Side-chain replacements in a minibinder against the thioesterase THEM4

The starting design is a helical minibinder of 78 residues, set against strands and loops of the acyl-coenzyme A thioesterase THEM4 from Clostridia.

Target sequence: MGLEEKNVQLCFGCGQDNPIGLKLSFRREGDLFRGEFTAREEHQGYPGMVHGGIIATLLDEVMANNLFDRGIFVVTAEITVRYVHRVPIGEKLFLFSRQLDRRRRLYEMEAWIEDNLGRILAQSRGKMLEITKERGSEDADKGRSFKAVKEKADK

Starting binder sequence: QPPISFYDALRHYLETGEIPPLFAGGAEGDKAREKIKAFAEALKQAKSDAERRRVKRNIREFVRENPYFRELDELARQ

The predicted pose of the binder on its target:
């Protein structure tokens, strides 16, 4: 009872209770899903520049949360990232994602990061695999799903 | 001093009101200075996220469709 419930907000990307988390939040605008992020110096790789792993996390989260917002529970099967321009520490970034395709349980997603003038700083494609509950959902059950963790993180 | 991208010139103009002396003269430089002022005004006049996205899209399209500025943006890549 205790540890699982207390860890629901510890997602590194969107978990609001994670003391080292990015604390991302998102909103939907039609097909487009979006968020904002301003990196601190603790997120840097080379001085003044956001670490490429942080950039990948931003892109992964905006793609996955696009589907979570629609009630679709997924894991990331593949992500490719193109680093287009350096991403500076301290500047507000705008995160975007949209769905490109669906084949059964596989969702193909696109994401990108813009600066405040709309310059593309990074781009990504992701293959997100829906975790189905049909065979195990009644058996598994009780609040340990990604969906339960995600819903508490959003609060 | 390295060449300045269109985005860097536009950002400088938004912050200072001045266009940096970053372009060679001639028709491309004059066209770019006109566009910087027009895009800056369009960003200031935008009243919604949708309008801002439209302006940002237009900036991207201008840079992409102009070989000189597209090449400068590519030289500034990581």
């Amino acid at each position: 009872m205790g540890l699982e419930e207390k860890n629901v907000q510890l997602c590194f990307g969107c978990g609001q209770d994670n003391p080292i988390g990015l604390k991302l939040s998102f909103r939907r605008e039609g097909d487009l899903f979006r968020g904002e992020f301003t990196a601190r110096e603790e997120h840097q790789g080379y001085p003044g520049m956001v670490h490429g792993g942080i950039i990948a996390t931003l892109l992964d989260e905006v793609m996955a949360n696009n589907l979570f917002d629609r009630g679709i529970f997924v894991v990331t099967a593949e992500i490719t990232v193109r680093y287009v321009h350096r991403v500076p520490i301290g500047e507000k970034l705008f995160l975007f994602s949209r769905q490109l395709d669906r084949r059964r349980r596989l969702y193909e997603m696109e994401a990108w990061i813009e600066d405040n003038l709309g310059r593309i700083l990074a781009q990504s494609r992701g293959k997100m695999l829906e975790i189905t509950k049909e065979r195990g959902s009644e058996d598994a059950d009780k609040g340990r799903s990604f969906k339960a963790v995600k819903e508490k993180a959003d609060k | 001093q390295p060449p300045i991208s269109f985005y860097d010139a536009l950002r400088h103009y938004l912050e200072t009101g001045e266009i940096p002396p970053l372009f060679a003269g001639g028709a491309e430089g004059d066209k770019a200075r006109e566009k910087i002022k027009a895009f800056a005004e369009a960003l200031k006049q935008a009243k919604s996220d949708a309008e801002r996205r439209r302006v940002k899209r237009n900036i991207r399209e201008f840079v992409r469709e102009n070989p000189y500025f597209r090449e400068l943006d590519e030289l500034a890549r990581q």

Three binder helices surround the target loop running from Asp115 to Ile120. Helix 1 brings Tyr7, Leu10 and Arg11 to it, helix 3 brings Lys56 and Arg60, and helix 4 brings Asp73. Nearby, binder Asp49 and Arg53 pair with target Arg27 and Glu29, while the binder's tail lies along target Val84, His85 and Arg86. All structures and outcomes here are computed from predicted models of the interface, not measured. Each step modifies the current lead, the best design so far.

1. Alanine 27 changes to glutamate and alanine 76 to serine. Ala27, in helix 2, has no lasting contact with the target, while Ala76, in helix 4, grazes target His85 and Arg119. The ranking is essentially unchanged, and the starting design stays. Glu27 remains out of contact, and Ser76 gains a hydrogen bond to target Arg119 that appears to add little here.

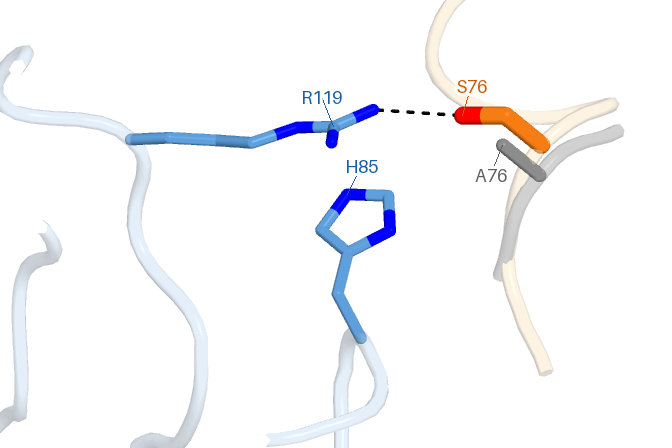
Alanine 76 to serine beside target His85 and Arg119, with the old side chain gray, the new one orange and target residues blue. Dashes in these pictures mark polar contacts in a single prediction; the text follows the consensus of the predictions, so the two can differ.

2. Aspartate 8 changes to serine and arginine 77 to methionine. Asp8 brushes target Arg119; Arg77, in the tail, rests against target Val84 and His85, near the like charge of target Arg82. The variant ranks lower and is dropped. It cannot be placed reliably on the target, so no contacts explain the loss.

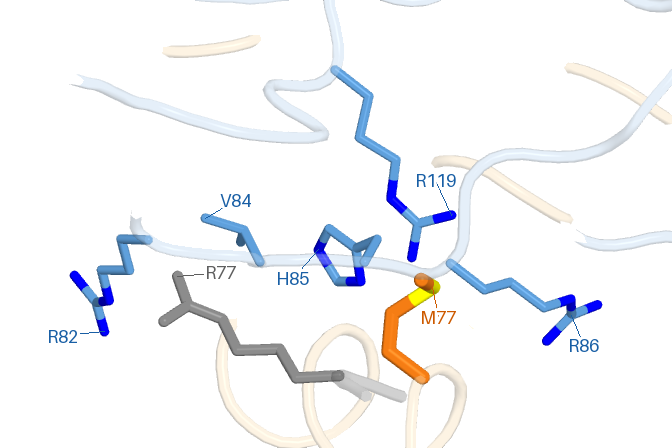
Arginine 77 to methionine, overlaid on the earlier pose, near target Arg82, Val84 and His85.

3. Alanine 24 changes to lysine and aspartate 73 to glutamate. Ala24 lies in a loop without regular target contact, whereas Asp73 hydrogen-bonds to target His85 and forms a salt bridge with target Arg119. The modelled interaction gets stronger, and this becomes the current lead. Lys24 finds no partner, Glu73 keeps the same bonds, and binder Arg77 loses contact with target His85. The longer glutamate may reach its partners more comfortably, although its effect is not isolated.

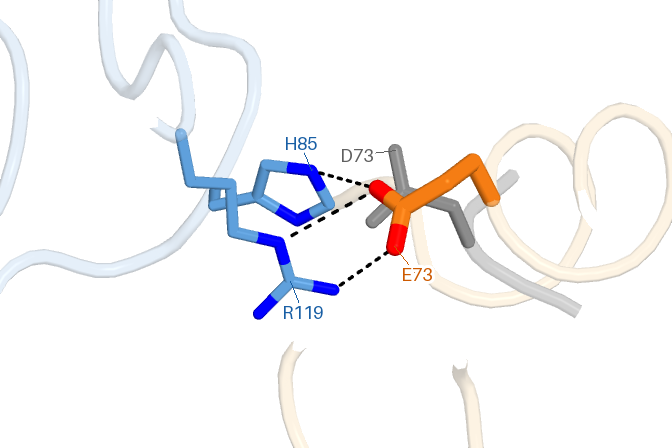
Aspartate 73 to glutamate, with target His85 and Arg119.

4. This step changes tyrosine 7 to asparagine, leucine 14 to serine and arginine 60 to tyrosine. Tyr7 lies against target Leu117 and Arg119, and Leu14 skims that leucine. Arg60 pairs with target Glu114, hydrogen-bonds to the target backbone at Gly118 and contacts target Ile120. Predicted affinity decreases sharply, and the lead stands. No dependable pose emerges, plausibly because nonpolar surface and a charged anchor disappear together.

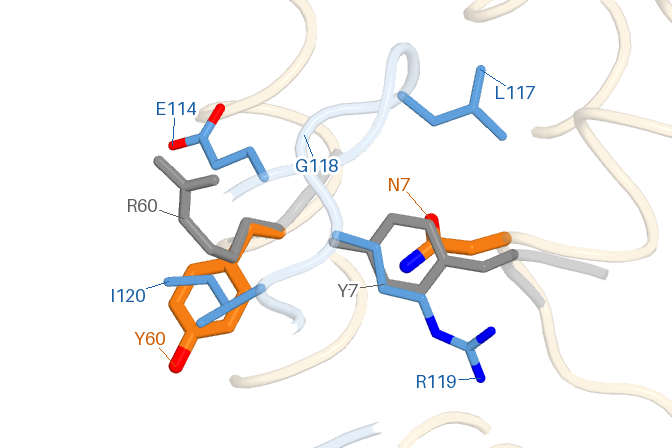
Arginine 60 to tyrosine and tyrosine 7 to asparagine, overlaid on the earlier pose, near target Glu114, Leu117 and Arg119.

5. In helix 3, aspartate 49 changes to glutamine and lysine 56 to asparagine. Asp49 forms a salt bridge with target Arg27, and Lys56 lies along target Asn116, Leu117 and Gly118. The pair is predicted to weaken binding and is not kept. Gln49 loses steady contact, while Asn56 still meets the target loop and hydrogen-bonds to its backbone at Asn116. That bond probably cannot repay the lost salt bridge and shorter side chain.

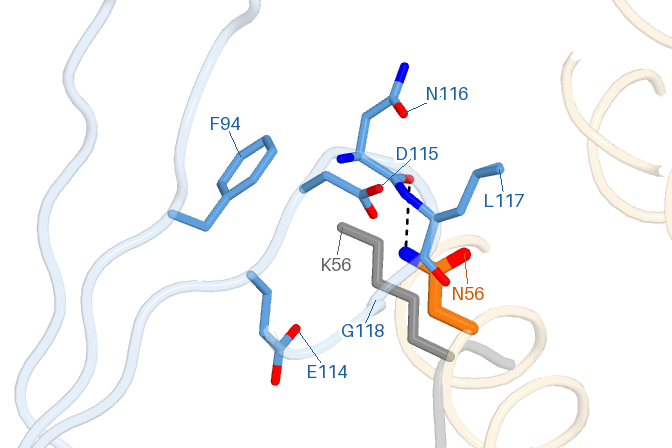
Lysine 56 to asparagine, with target Asn116, Leu117 and Gly118.

6. Leucine 10 changes to tyrosine and glutamine 78 to tryptophan. Leu10 sits against target Leu117; the terminal Gln78 contacts target Tyr83 and Arg86 and shares a backbone hydrogen bond with target Val84. The variant ranks far lower and is discarded. Tyr10 still meets target Leu117, while Trp78 contacts target Met49, His85 and Arg86 and bonds to the histidine's backbone. The bond to target Val84 is gone, suggesting that bulky rings can gain contacts while disturbing the existing fit.

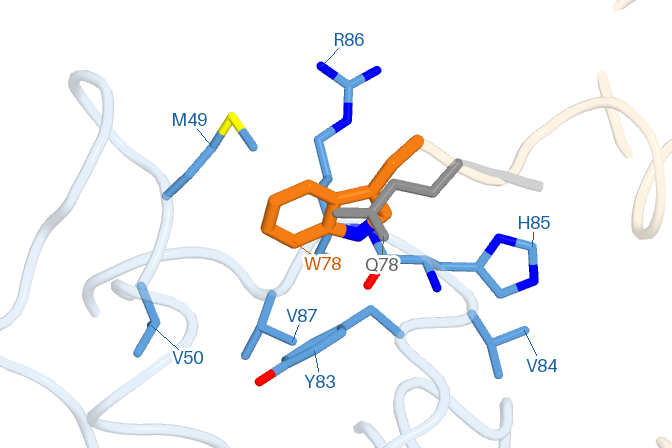
Glutamine 78 to tryptophan among target Met49, Val84, His85 and Arg86.

7. Leucine 10 changes to phenylalanine and alanine 76 to methionine. Leu10 contacts target Leu117, and Ala76 just reaches target His85 and Arg119. The modelled interaction gets weaker, so neither is retained. Both larger side chains keep the same partners and gain none. Together with step 6, this suggests that an aromatic ring suits binder position 10 less well than leucine does.

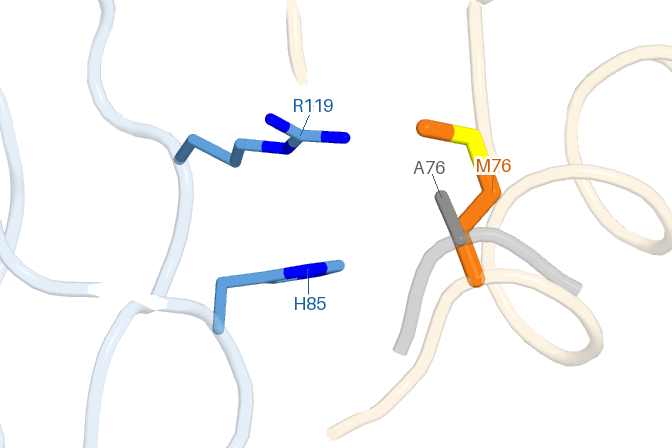
Alanine 76 to methionine beside target His85 and Arg119.

8. Tyrosine 7 changes to glutamine and lysine 56 to histidine. Tyr7 covers target Leu117 and Arg119, and Lys56 runs along target Asn116 to Gly118. Predicted affinity decreases greatly, leaving the lead in place. The pose is uncertain, but glutamine lacks tyrosine's broad face and histidine lacks lysine's reach, so the hold on the loop may loosen from both helices.

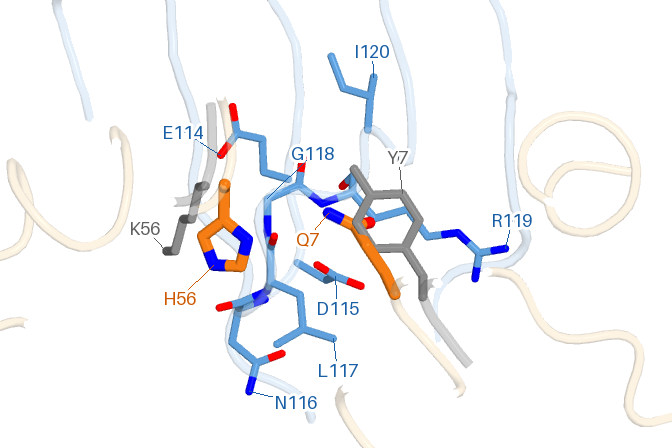
Lysine 56 to histidine and tyrosine 7 to glutamine, overlaid on the earlier pose, around target Asn116 to Arg119.

9. The replacements are tyrosine 7 to phenylalanine, arginine 11 to valine and isoleucine 59 to methionine. All three original residues touch target Leu117, Ile59 only faintly; Tyr7 also meets target Arg119, and Arg11 pairs with target Asp115. The design ranks much lower and is set aside. Removing the salt bridge is a plausible cause, but without a trustworthy pose the contacts cannot confirm it.

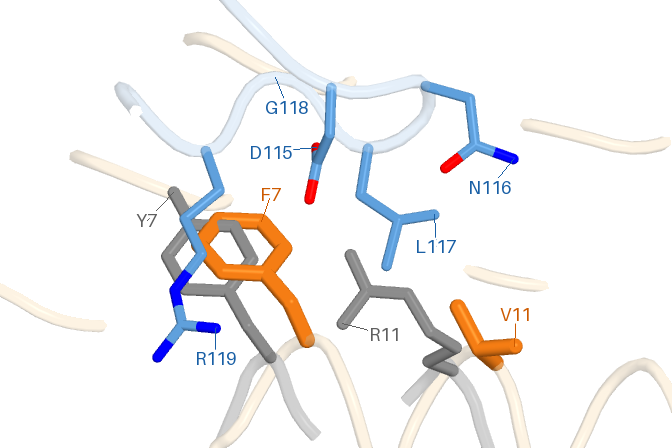
Tyrosine 7 to phenylalanine and arginine 11 to valine, overlaid on the earlier pose, near target Asp115, Leu117 and Arg119.

10. In helix 1, arginine 11 changes to alanine and leucine 14 to isoleucine. Arg11 bridges to target Asp115 and leans on target Leu117, which Leu14 grazes. These replacements are predicted to weaken binding, and the lead is unchanged. Both new residues only skim target Leu117, and binder Glu73 loses its hydrogen bond to target His85. Arginine probably suits position 11 because it supplies both a charged tip and a nonpolar stem.

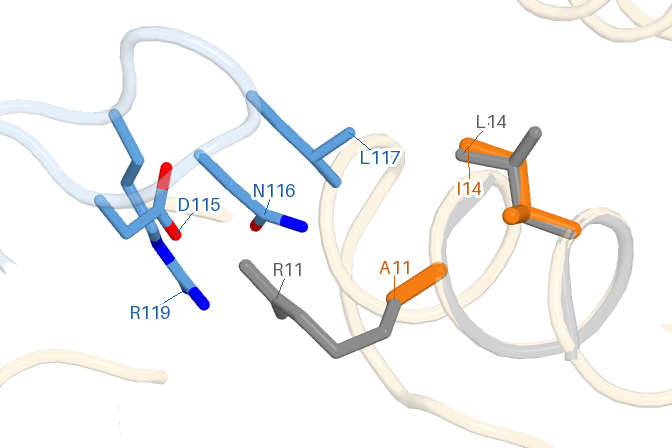
Arginine 11 to alanine and leucine 14 to isoleucine, with target Asp115 and Leu117.

11. This step changes aspartate 49 to tyrosine, lysine 56 to tyrosine and glutamate 73 to aspartate. Asp49 pairs with target Arg27, Lys56 lines target Asn116 to Gly118, and Glu73 links target His85 and Arg119. The modelled interaction gets far weaker, and the variant is dropped. Its placement is unresolved; crowding by the rings and the shorter acid may both contribute.

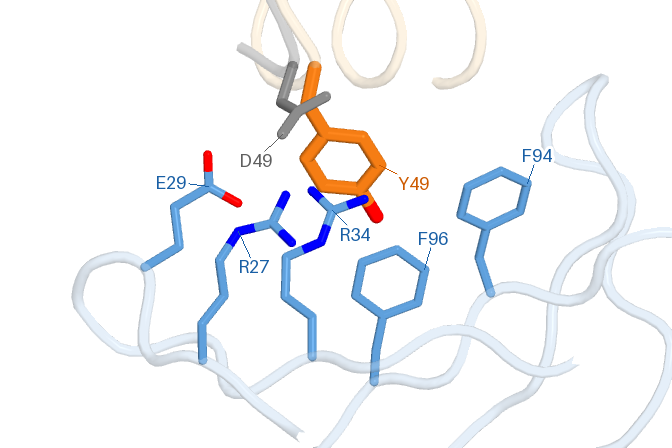
Aspartate 49 to tyrosine, overlaid on the earlier pose, near target Arg27, Glu29 and Arg34.

12. Arginine 53 changes to methionine, alanine 76 to serine and arginine 77 to glutamine. Arg53 pairs with target Glu29 but lies near target Arg34. Ala76 brushes target His85 and Arg119, and Arg77 touches target Val84 close to target Arg82. Predicted affinity increases, and all three enter the current lead. Met53 lightly meets target Leu32, Arg34 and Phe96, and Ser76 hydrogen-bonds to target Arg119. Gln77 hydrogen-bonds to target Arg82 and contacts target Val84 and His85. Relief of charge repulsion is a likely reason, although no single replacement can take the credit.

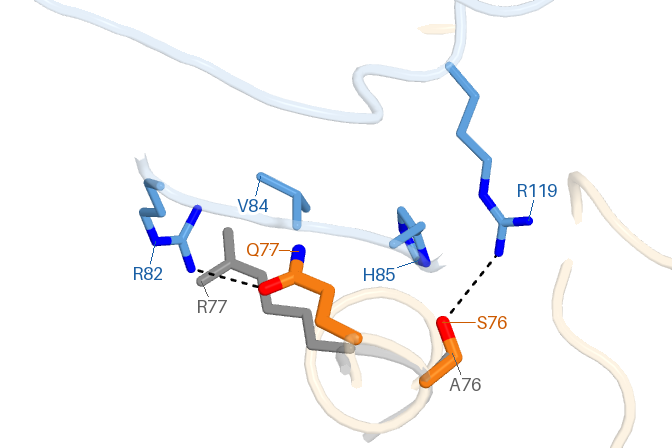
Arginine 77 to glutamine and alanine 76 to serine, with target Arg82, Val84, His85 and Arg119.

13. Glutamate 73 changes to asparagine and glutamine 78 to tryptophan. Glu73 bonds to target His85 and Arg119, and the Gln78 backbone bonds to that of target Val84. The variant ranks lower and is not kept. Asn73 hydrogen-bonds to the same partners but cannot form a salt bridge. Trp78 spreads over target Met49 and Tyr83 to Arg86 without the backbone bond, so broader contact apparently fails to offset these polar losses.

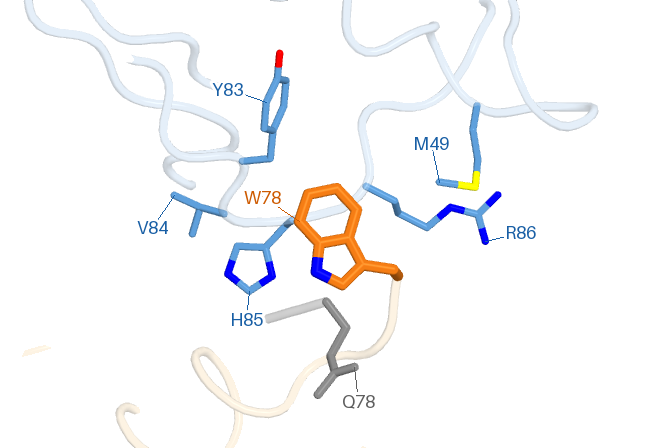
Glutamine 78 to tryptophan, with target Met49 and Tyr83 to Arg86.

14. Lysine 31 changes to leucine and lysine 56 to arginine. Lys31, in helix 2, makes no persistent target contact, while Lys56 lies along target Asn116 to Gly118. The pair is predicted to strengthen binding and joins the current lead. Leu31 stays off the interface. Arg56 keeps the loop contacts and adds target Phe94, while binder Met53 settles against target Phe96. The added packing may outweigh the new arginine's closeness to target Arg34, though an indirect effect of Leu31 remains possible.

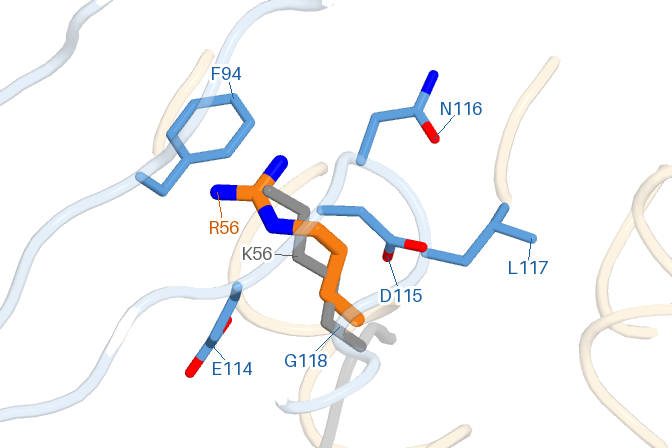
Lysine 56 to arginine, with target Phe94 and Asn116 to Gly118.

15. Glutamate 73 changes to aspartate and glutamine 77 to arginine, restoring the starting residues. Glu73 bonds to target His85 and Arg119 and also lies against that arginine; Gln77 rests on target Val84 and His85. Predicted affinity decreases, and the lead holds. Asp73 keeps the bonds but loses the packing, and Arg77 again approaches target Arg82. Shorter reach and renewed repulsion would agree with steps 3 and 12.

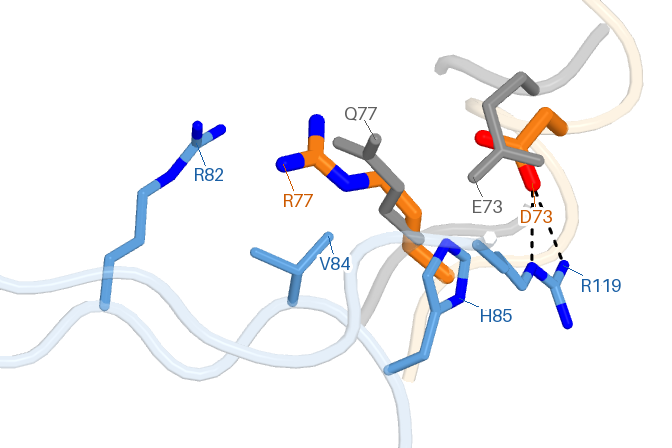
Glutamine 77 to arginine and glutamate 73 to aspartate, with target Arg82, His85 and Arg119.

16. The replacements are leucine 10 to tyrosine, leucine 43 to serine and arginine 60 to leucine. Leu10 contacts target Leu117, which Leu43 just reaches from helix 2, and Arg60 engages target Glu114, Gly118 and Ile120. The design ranks far lower and is discarded. No reliable pose is found. Leucine cannot make arginine's polar bonds, which may matter, but the other replacements could also disturb the fit or fold.

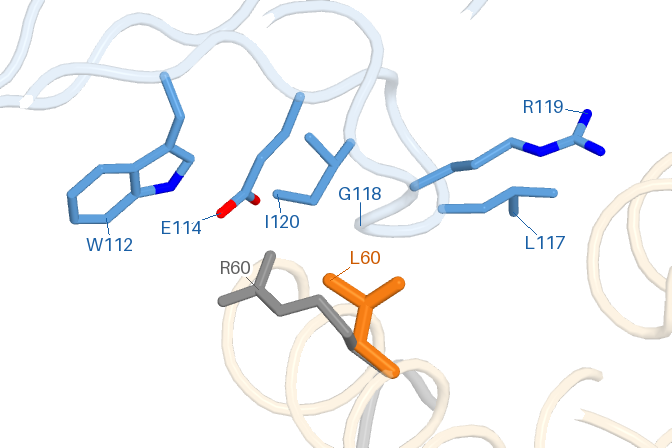
Arginine 60 to leucine, overlaid on the earlier pose, near target Glu114, Gly118 and Ile120.

The best design is the lead from step 14, which ranks far higher than the start and has a confidently predicted interface. It carries Lys24, Leu31, Met53, Arg56, Glu73, Ser76 and Gln77.

Final binder sequence: QPPISFYDALRHYLETGEIPPLFKGGAEGDLAREKIKAFAEALKQAKSDAERMRVRRNIREFVRENPYFRELEELSQQ

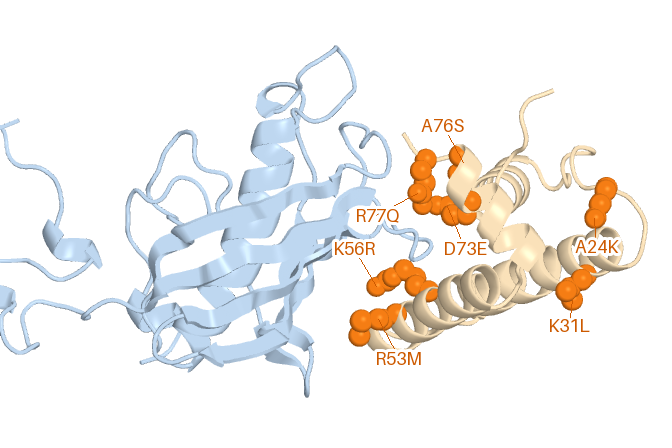
The whole final complex, with the target pale blue, the binder pale orange and side chains that differ from the start as orange spheres.

The predictions favor a binder that surrounds target Leu117 with nonpolar surface and matches the charges around it. That means tyrosine at binder position 7, leucine at 10, and arginines at 11 and 60 to pair with target Asp115 and Glu114. A long side chain at binder position 56, preferably arginine, follows the loop to target Phe94, and glutamate at 73 spans target His85 and Arg119.

At the edges, the models prefer neutral residues near target Arg34 and Arg82: methionine at binder position 53 and glutamine at 77. Binder Ser76 offers a hydrogen bond to target Arg119, and Gln78 preserves the backbone pairing with target Val84. Because the replacements come in groups, these individual preferences are inferences. The predictions argue against aromatic rings at binder positions 10, 56 and 78, a shorter or uncharged residue at 73, and giving up Tyr7, Arg11 or Arg60.